Engineer: The target is quercetin 2,3-dioxygenase from Bacillota.

Target sequence: MNILKNELPKDKTPYVIENGEGDHYIWNKQVYTIIATNQSTGNLFEVITITGAMNESFPMHLHKNMYESLLVTEGVVDIQLEKDIITLTRGDYILIPPGIVHKYVMKAHRTKILSYVVNGSAVDIYKALGVPYNHSKHPSYIEETYSLNKQEYRI

Starting minibinder: LSEKNKNRLVQLHSAMPGGTFPKIAAAAKRGEDAEDVLKKYVSEDSKKDFFRINPEVTKEEFLDFFKDVIEFLK

Predicted complex (target, then binder):
Amino acid sequence: MNILKNELPKDKTPYVIENGEGDHYIWNKQVYTIIATNQSTGNLFEVITITGAMNESFPMHLHKNMYESLLVTEGVVDIQLEKDIITLTRGDYILIPPGIVHKYVMKAHRTKILSYVVNGSAVDIYKALGVPYNHSKHPSYIEETYSLNKQEYRI
Amino acid sequence: LSEKNKNRLVQLHSAMPGGTFPKIAAAAKRGEDAEDVLKKYVSEDSKKDFFRINPEVTKEEFLDFFKDVIEFLK
């Protein structure tokens, strides 16, 4: 059996995405790395990682139908809900059901979050808004972002 | 597309059922009119959720924003 390495399959094939590999999109001073798409998971879920630095964040929003799991793999993240702020550190997990207004704010120099989403898509909006990393020259701010996160990327 | 409108697009996207955004993008690529695309793909329930998060945005401003999105997606 061939196991794909650093590629997303079109069918039911096992694959590995090594740390630092995957399709990268840069938006809002953060790197969004695609690990699994609805296409590679039988239309069941998507997985991305989000890498950034102190004070980087995402707009306050809610999901119509999507459940989102966030696992902090490095650093510190504040999860802001309408009435609460919950601080998560390495290894901590939160489930955000549909309809819950939320955002995250990174609270450490090197912060990485694994986002696992069910019943929806996040990959399509990151592709629409982000700049593909592997298909363009690196602007200075992208190099600065990767310099801050170089332990997490093989670039 | 301005950074403000990119944030608004993320907020609108998340408030729509999965699969809706690719249909909007495809309609934009076909050159469909923004008001027609809005009526066809963005439910009143999704707009309600958007305005809950963005209470300062008027209906006129929302339409202008959506027109910018359609132009961006072309």

Analyst: All structures here are computed, so every effect on binding is a prediction rather than a measurement.

Engineer: Does the binder gain affinity with methionine in place of Leu1 and valine in place of Phe72?

Analyst: No, predicted affinity falls, so the starting design remains the baseline. Phe72, in helix 5, rests against the target's Leu129, which the terminal Leu1 only grazes. Neither replacement keeps a stable contact. Valine may be too short to reach, though the two swaps aren't separated.

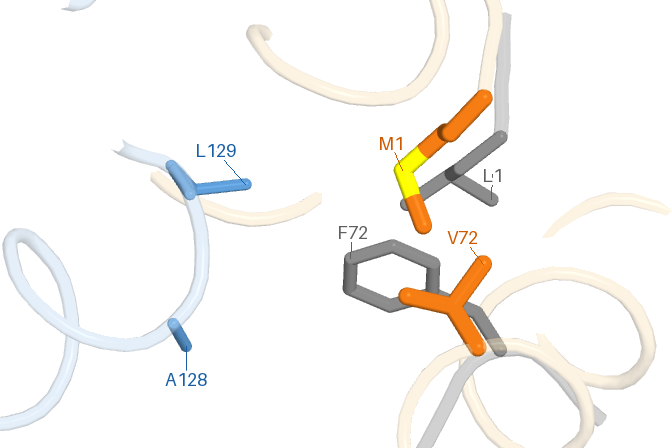
Valine in place of Phe72 and methionine in place of Leu1 near target Ala128 and Leu129, with old side chains gray, new ones orange and target residues blue. Only one of the repeated predictions is pictured each time, with dashes for its possible hydrogen bonds; the text follows the consensus of the predictions, so the two can differ.

Engineer: Would asparagine in place of Pro17 improve on the baseline?

Analyst: No, it's a lateral change in the predictions, and proline stays. The new loop residue still touches target Lys64 and adds a hydrogen bond to target Asn65. However, binder Asp49 loses its salt bridge to Lys64 and binder Ser14 leaves target His63, which may cancel the gain.

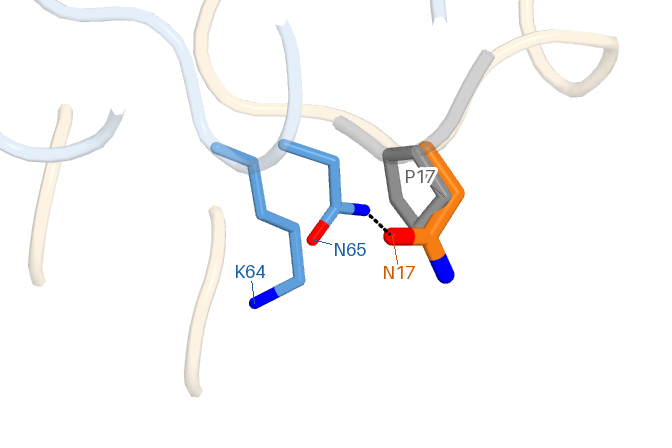
Asparagine in place of Pro17, beside target Lys64 and Asn65.

Engineer: Estimate the effect of aspartate in place of Ser14, tyrosine in place of Phe21 and methionine in place of Pro22.

Analyst: They likely impair binding and are dropped. In helix 1, Asp14 loses serine's hydrogen bond to the backbone of target Leu62. In helix 2, Phe21 lies against target Asp124, Ile125 and Ala128, while tyrosine keeps only Ile125. Methionine, like proline, hardly reaches Asp124. Either loss could be responsible.

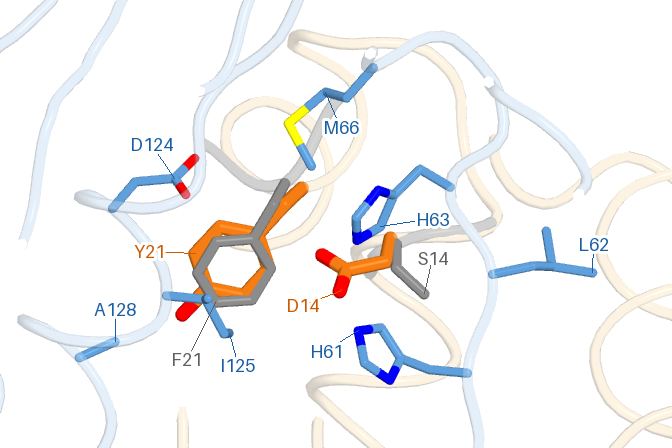
Aspartate in place of Ser14 and tyrosine in place of Phe21, with target Leu62, His63, Asp124, Ile125 and Ala128.

Engineer: How does binding shift, if at all, with isoleucine in place of Asn7 and leucine in place of Pro22?

Analyst: Predicted binding shifts upward, and both swaps enter the baseline. Ile7, in helix 1, keeps the contact with target Pro59, whose ring suits a nonpolar partner. Leu22 now settles against target Asp124, and removing proline may also steady helix 2. Neither swap can take the credit alone.

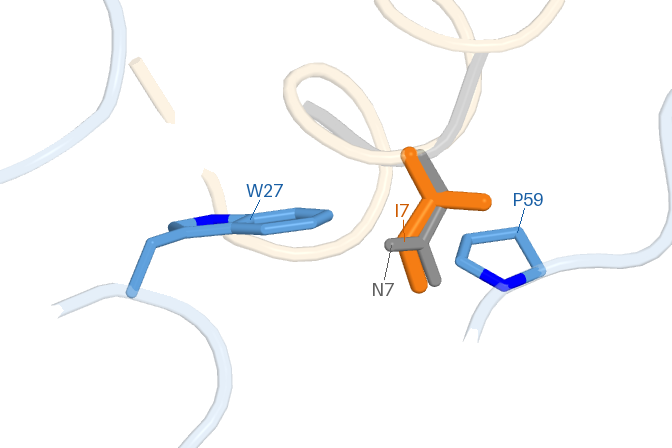
Isoleucine in place of Asn7, near target Trp27 and Pro59.

Engineer: Tell me whether glutamate in place of Ser14 improves affinity.

Analyst: No, computed affinity drops, so serine stays. Glutamate adds contact with target His61 but, like aspartate, gives up the hydrogen bond to the target's Leu62 backbone. A hydroxyl can donate a hydrogen bond and a carboxylate cannot, which may explain the poor fit.

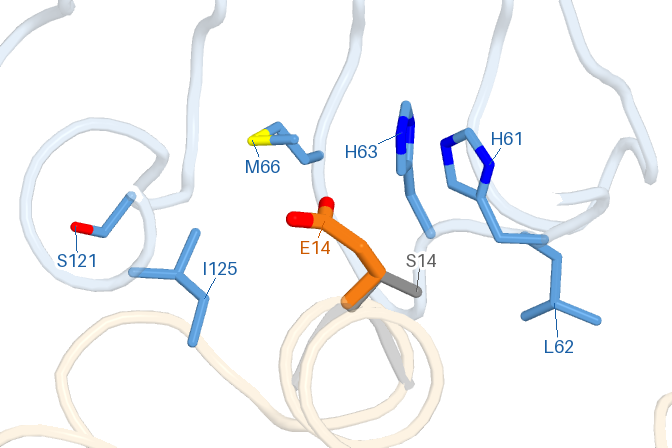
Glutamate in place of Ser14, with target His61, Leu62 and His63.

Engineer: For tighter binding, is it worth synthesizing the variant with arginine in place of Ile7 and valine in place of Gln11?

Analyst: Probably not; modelled binding looks unchanged, and the baseline stands. Arg7 keeps target Pro59 and adds a hydrogen bond to target Asn28. A helical turn away, Val11 loses glutamine's bond to the target's Met60 backbone, and binder Ile53 also leaves target His61. Gains and losses may balance.

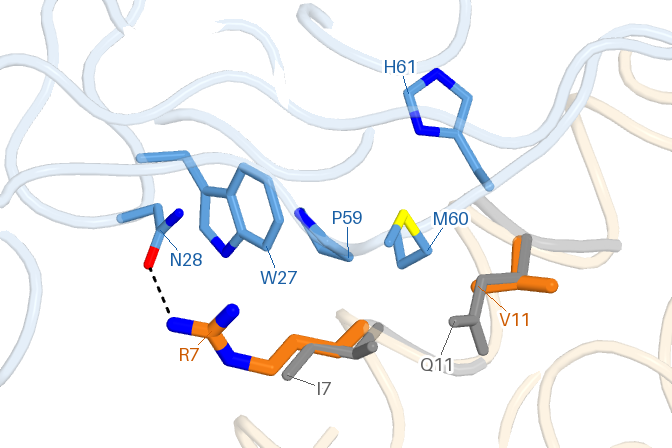
Arginine in place of Ile7 and valine in place of Gln11, near target Asn28, Pro59, Met60 and His61.

Engineer: Do phenylalanine in place of Leu9 and tryptophan in place of Phe21 raise affinity?

Analyst: No, they sharply reduce predicted affinity, and neither is kept. In helix 1, position 9 trades target Ile125 for Leu129. Trp21 finds no lasting contact, and binder Leu22 comes away from target Asp124. The larger rings may not fit together around Ile125.

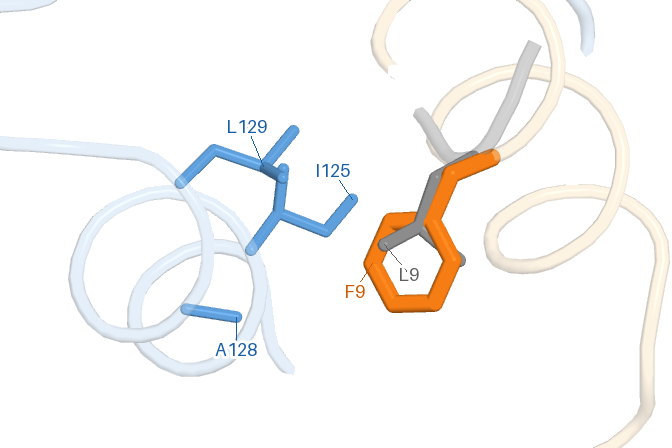
Phenylalanine in place of Leu9, with target Ile125, Ala128 and Leu129.

Engineer: Would serine in place of Phe21 give us a better hit?

Analyst: No, it's a large predicted setback, so phenylalanine stays. Serine loses the ring's hold on target Asp124, Ile125 and Ala128. Despite some new contacts elsewhere, the hydrogen bonds from binder His13 to target Asp124 and binder Ser14 to target Leu62 also go. That suggests Phe21 helps seat the wider interface.

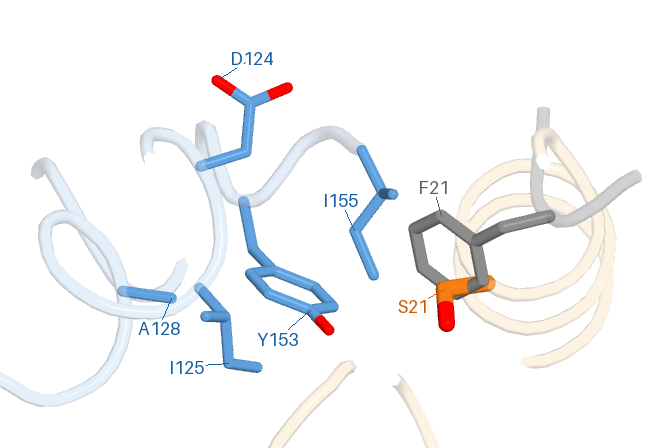
Serine in place of Phe21, near target Asp124, Ile125 and Ala128.

Engineer: Estimate whether serine in place of Gly18 improves, impairs or maintains binding.

Analyst: It likely maintains binding, and glycine stays. This loop position goes from brushing target Gly120 to hydrogen bonding with target Asn65 and the Asn119 backbone. The contacts don't explain the lack of gain, though such bonds may merely replace bonds to water.

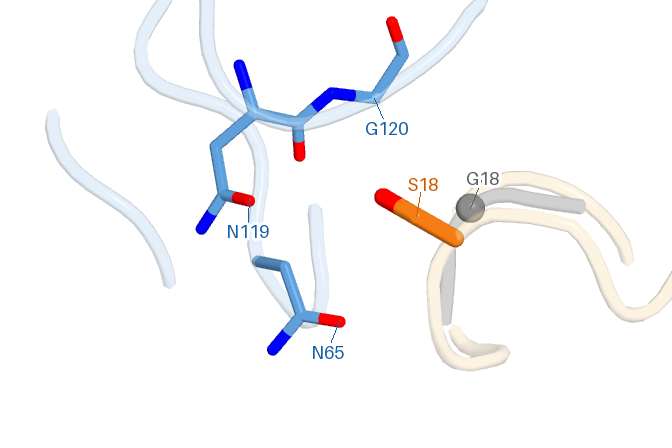
Serine in place of Gly18, with target Asn65, Asn119 and Gly120.

Engineer: Does binding shift with serine in place of Lys6?

Analyst: It shifts upward in the predictions, and Ser6 joins the baseline. This helix 1 residue keeps lysine's contacts with target Trp27 and Leu129 and adds a hydrogen bond to Trp27. Binder Ile7 now reaches that ring too, although binder Ser14 leaves target His63. A short polar side chain seems to suit the indole better than a long charged one.

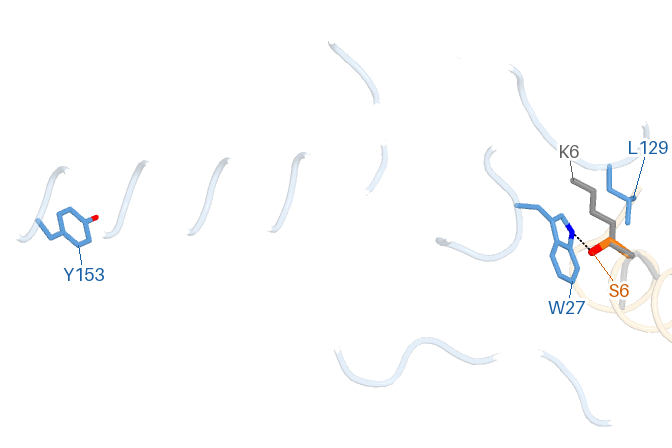
Serine in place of Lys6, near target Trp27 and Leu129.

Engineer: Tell me whether affinity improves with tyrosine in place of His13 and asparagine in place of Gly18.

Analyst: No, predicted affinity drops, and the pair is discarded. His13, in helix 1, hydrogen bonds to target Asp124 and touches Ile125. Tyrosine touches both but bonds to the target's Ser121 backbone instead. Asn18 adds bonds to target Asn65 and Asn119. Losing the Asp124 bond may be the cost, but this round can't isolate it.

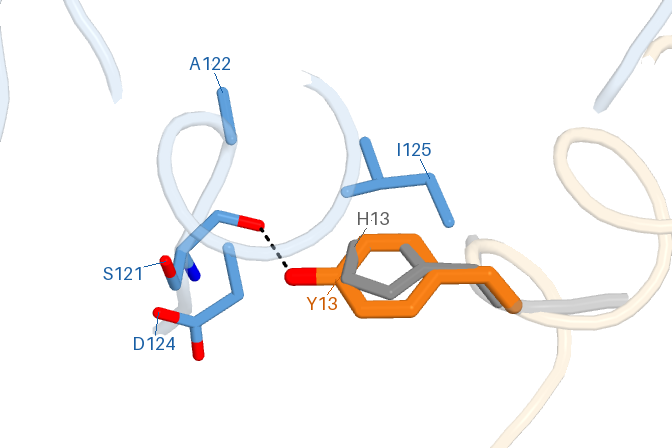
Tyrosine in place of His13, with target Ser121, Asp124 and Ile125.

Engineer: Is that pair, tyrosine in place of His13 and asparagine in place of Gly18, worth making with lysine in place of Arg52?

Analyst: No, it's expected to bind worse than the baseline, which stands. Tyr13 and Asn18 repeat their contacts from the previous round. In helix 4, Arg52 has a salt bridge to target Glu82, which the shorter lysine only skims.

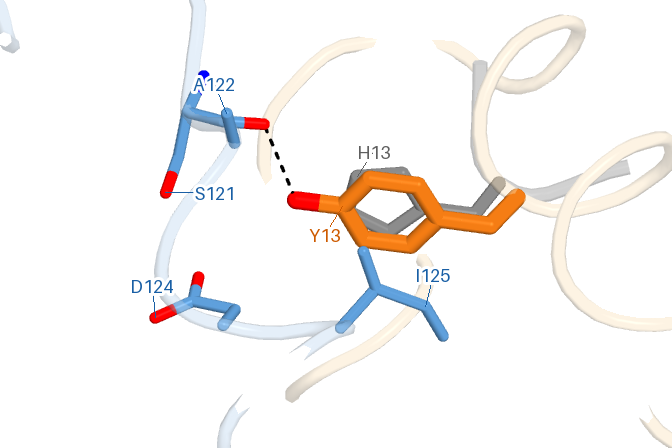
Tyrosine in place of His13 in the three-swap variant, near target Ser121, Asp124 and Ile125.

Engineer: Is lysine in place of Arg52 a gain-of-affinity swap by itself?

Analyst: No, computed affinity is about the same, and arginine stays. Lysine loses the salt bridge and makes only glancing contact with target Leu62, Glu82 and Val101. The bridge therefore seems to contribute little.

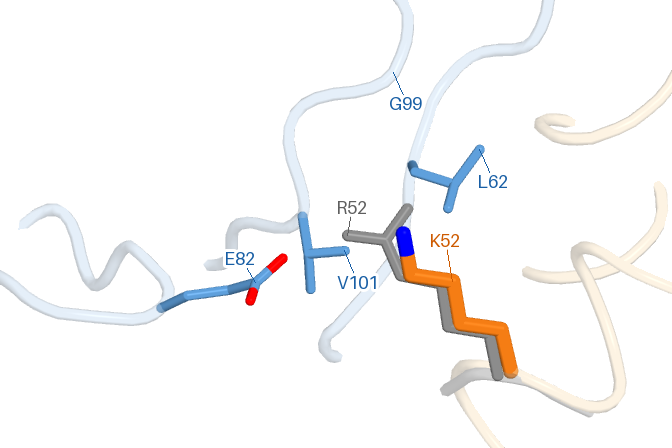
Lysine in place of Arg52, with target Leu62, Glu82 and Val101.

Engineer: Would lysine in place of His13 and isoleucine in place of Gly18 improve the baseline?

Analyst: No, they're a major setback in the predictions and aren't carried forward. Lys13 forms a salt bridge with target Asp124, and Ile18 meets target Asn65, Asn119 and Gly120. But binder Ser14 loses its bond to target Leu62, while binder Pro17 and Leu22 leave target Lys64 and Asp124, respectively. The new contacts may pull the binder out of position.

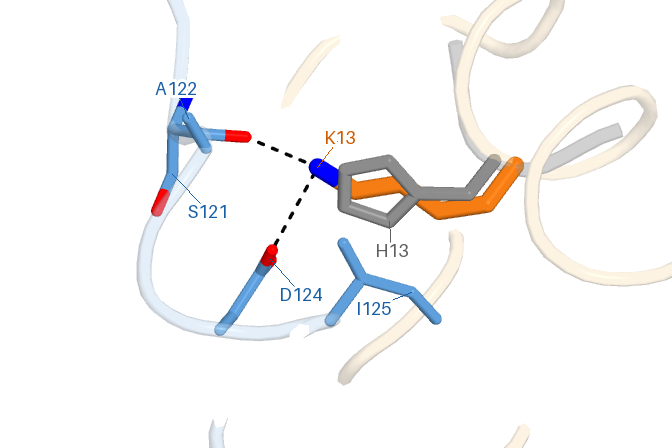
Lysine in place of His13, near target Ser121, Asp124 and Ile125.

Engineer: What's your estimate for asparagine in place of Gly18 alone?

Analyst: It likely maintains binding, so the baseline keeps glycine. Asparagine makes firmer contact with target Gly120, without the hydrogen bonds it forms alongside binder Tyr13. This points to tyrosine as the liability in that earlier pair.

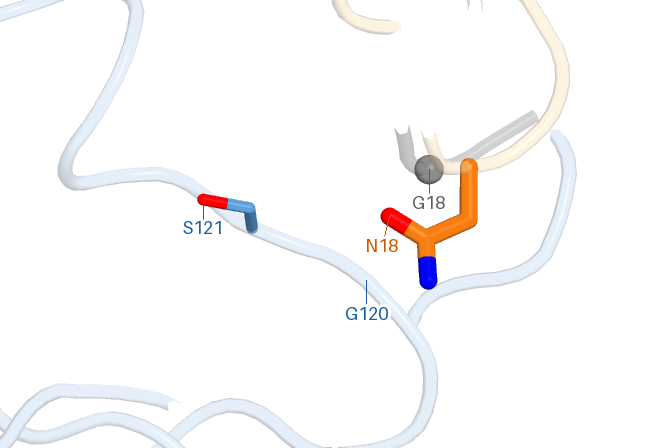
Asparagine in place of Gly18, beside target Gly120 and Ser121.

Engineer: Which way, if any, does binding move with threonine in place of Ser14 and glutamate in place of Pro17?

Analyst: Modelled binding moves downward, and neither is adopted. Thr14 preserves the bonds to the target's Leu62 and Lys64 backbone and adds contact with His61 and His63. Glu17 still lies against Lys64, without a salt bridge. These contacts leave the decline unexplained.

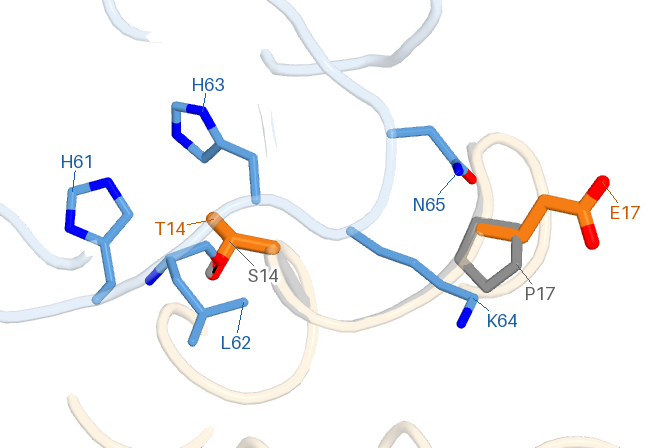
Threonine in place of Ser14 and glutamate in place of Pro17, along target His61 through Asn65.

Engineer: Tell me whether leucine in place of Phe21 and glutamate in place of Arg52 improve affinity.

Analyst: No, predicted affinity drops steeply, and the baseline holds. Leu21 keeps target Asp124 and Ile125 but misses Ala128, and Glu52 puts a negative charge beside target Glu82. Binder Ser6 also loses its bond to target Trp27. Poorer packing and charge repulsion could both contribute.

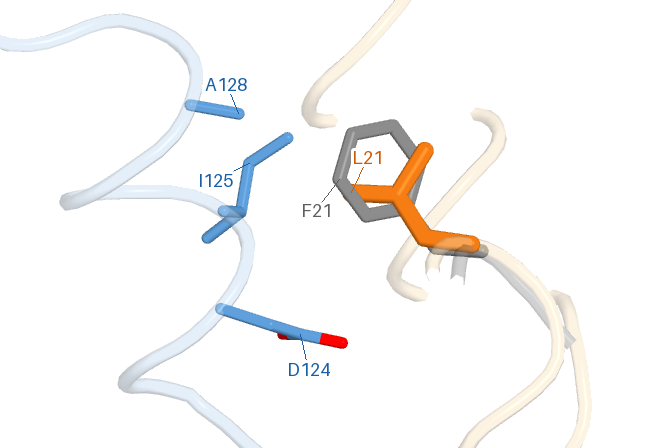
Leucine in place of Phe21, with target Asp124, Ile125 and Ala128.

Engineer: Is a variant with methionine in place of Val10, arginine in place of Lys29 and methionine in place of Arg52 worth synthesizing?

Analyst: Yes, it's predicted to bind more tightly, and all three swaps are kept. Met10, in helix 1, retains valine's contacts with target Trp27 and Phe58 and extends to Pro59 and His61. Position 29, in helix 2, stays clear of the target, and Met52 gives up the bridge to target Glu82. Binder Ser6 and Phe72 leave target Leu129, and binder Ile7 leaves Trp27. Met10's longer reach is a plausible cause of the gain, but it isn't isolated.

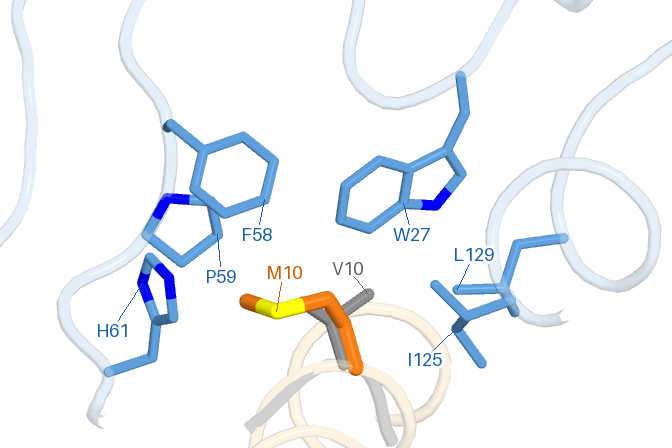
Methionine in place of Val10, near target Trp27, Phe58, Pro59 and His61.

Engineer: Which design comes out best overall?

Analyst: That one, with far better predicted binding than the start. It carries Ser6, Ile7, Met10, Leu22, Arg29 and Met52.

Final sequence: LSEKNSIRLMQLHSAMPGGTFLKIAAAARRGEDAEDVLKKYVSEDSKKDFFMINPEVTKEEFLDFFKDVIEFLK

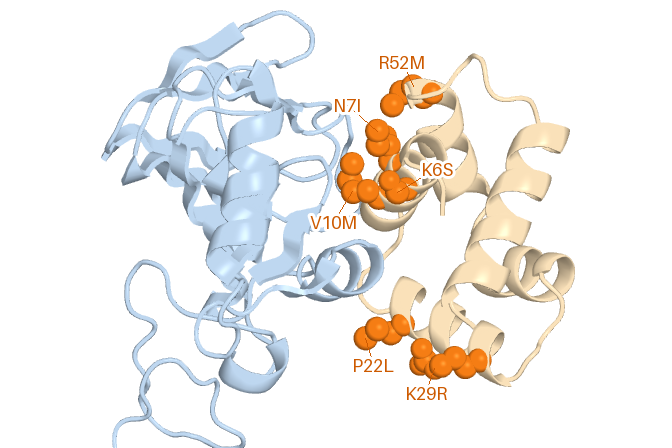
The whole final complex, with the target pale blue, the binder pale orange and side chains that differ from the start as orange spheres.

Engineer: What does this target want from a binder?

Analyst: Along helix 1, the predictions favor a small hydrogen-bonding residue at 6 for target Trp27, histidine at 13 for target Asp124, and serine at 14 for the target's Leu62 backbone. In helix 2, they favor phenylalanine at 21 against target Asp124, Ile125 and Ala128. Nonpolar side chains at 7, 10 and 22 also look useful, though that evidence comes from combined swaps.

Binder Leu9 on target Ile125 and binder Gln11 on the target's Met60 backbone fill out the interface, along with binder Pro17, Asp45, Asp49 and Ile53 on the target's loop from His61 to Lys64.

The predictions argue against acidic residues at 14 and against replacing Phe21. Less directly, they disfavor replacing His13, enlarging Leu9, shrinking Phe72 or placing a negative charge at 52. Extra hydrogen bonds from loop positions 17 and 18 bring no computed gain, so preserving the existing contacts comes first.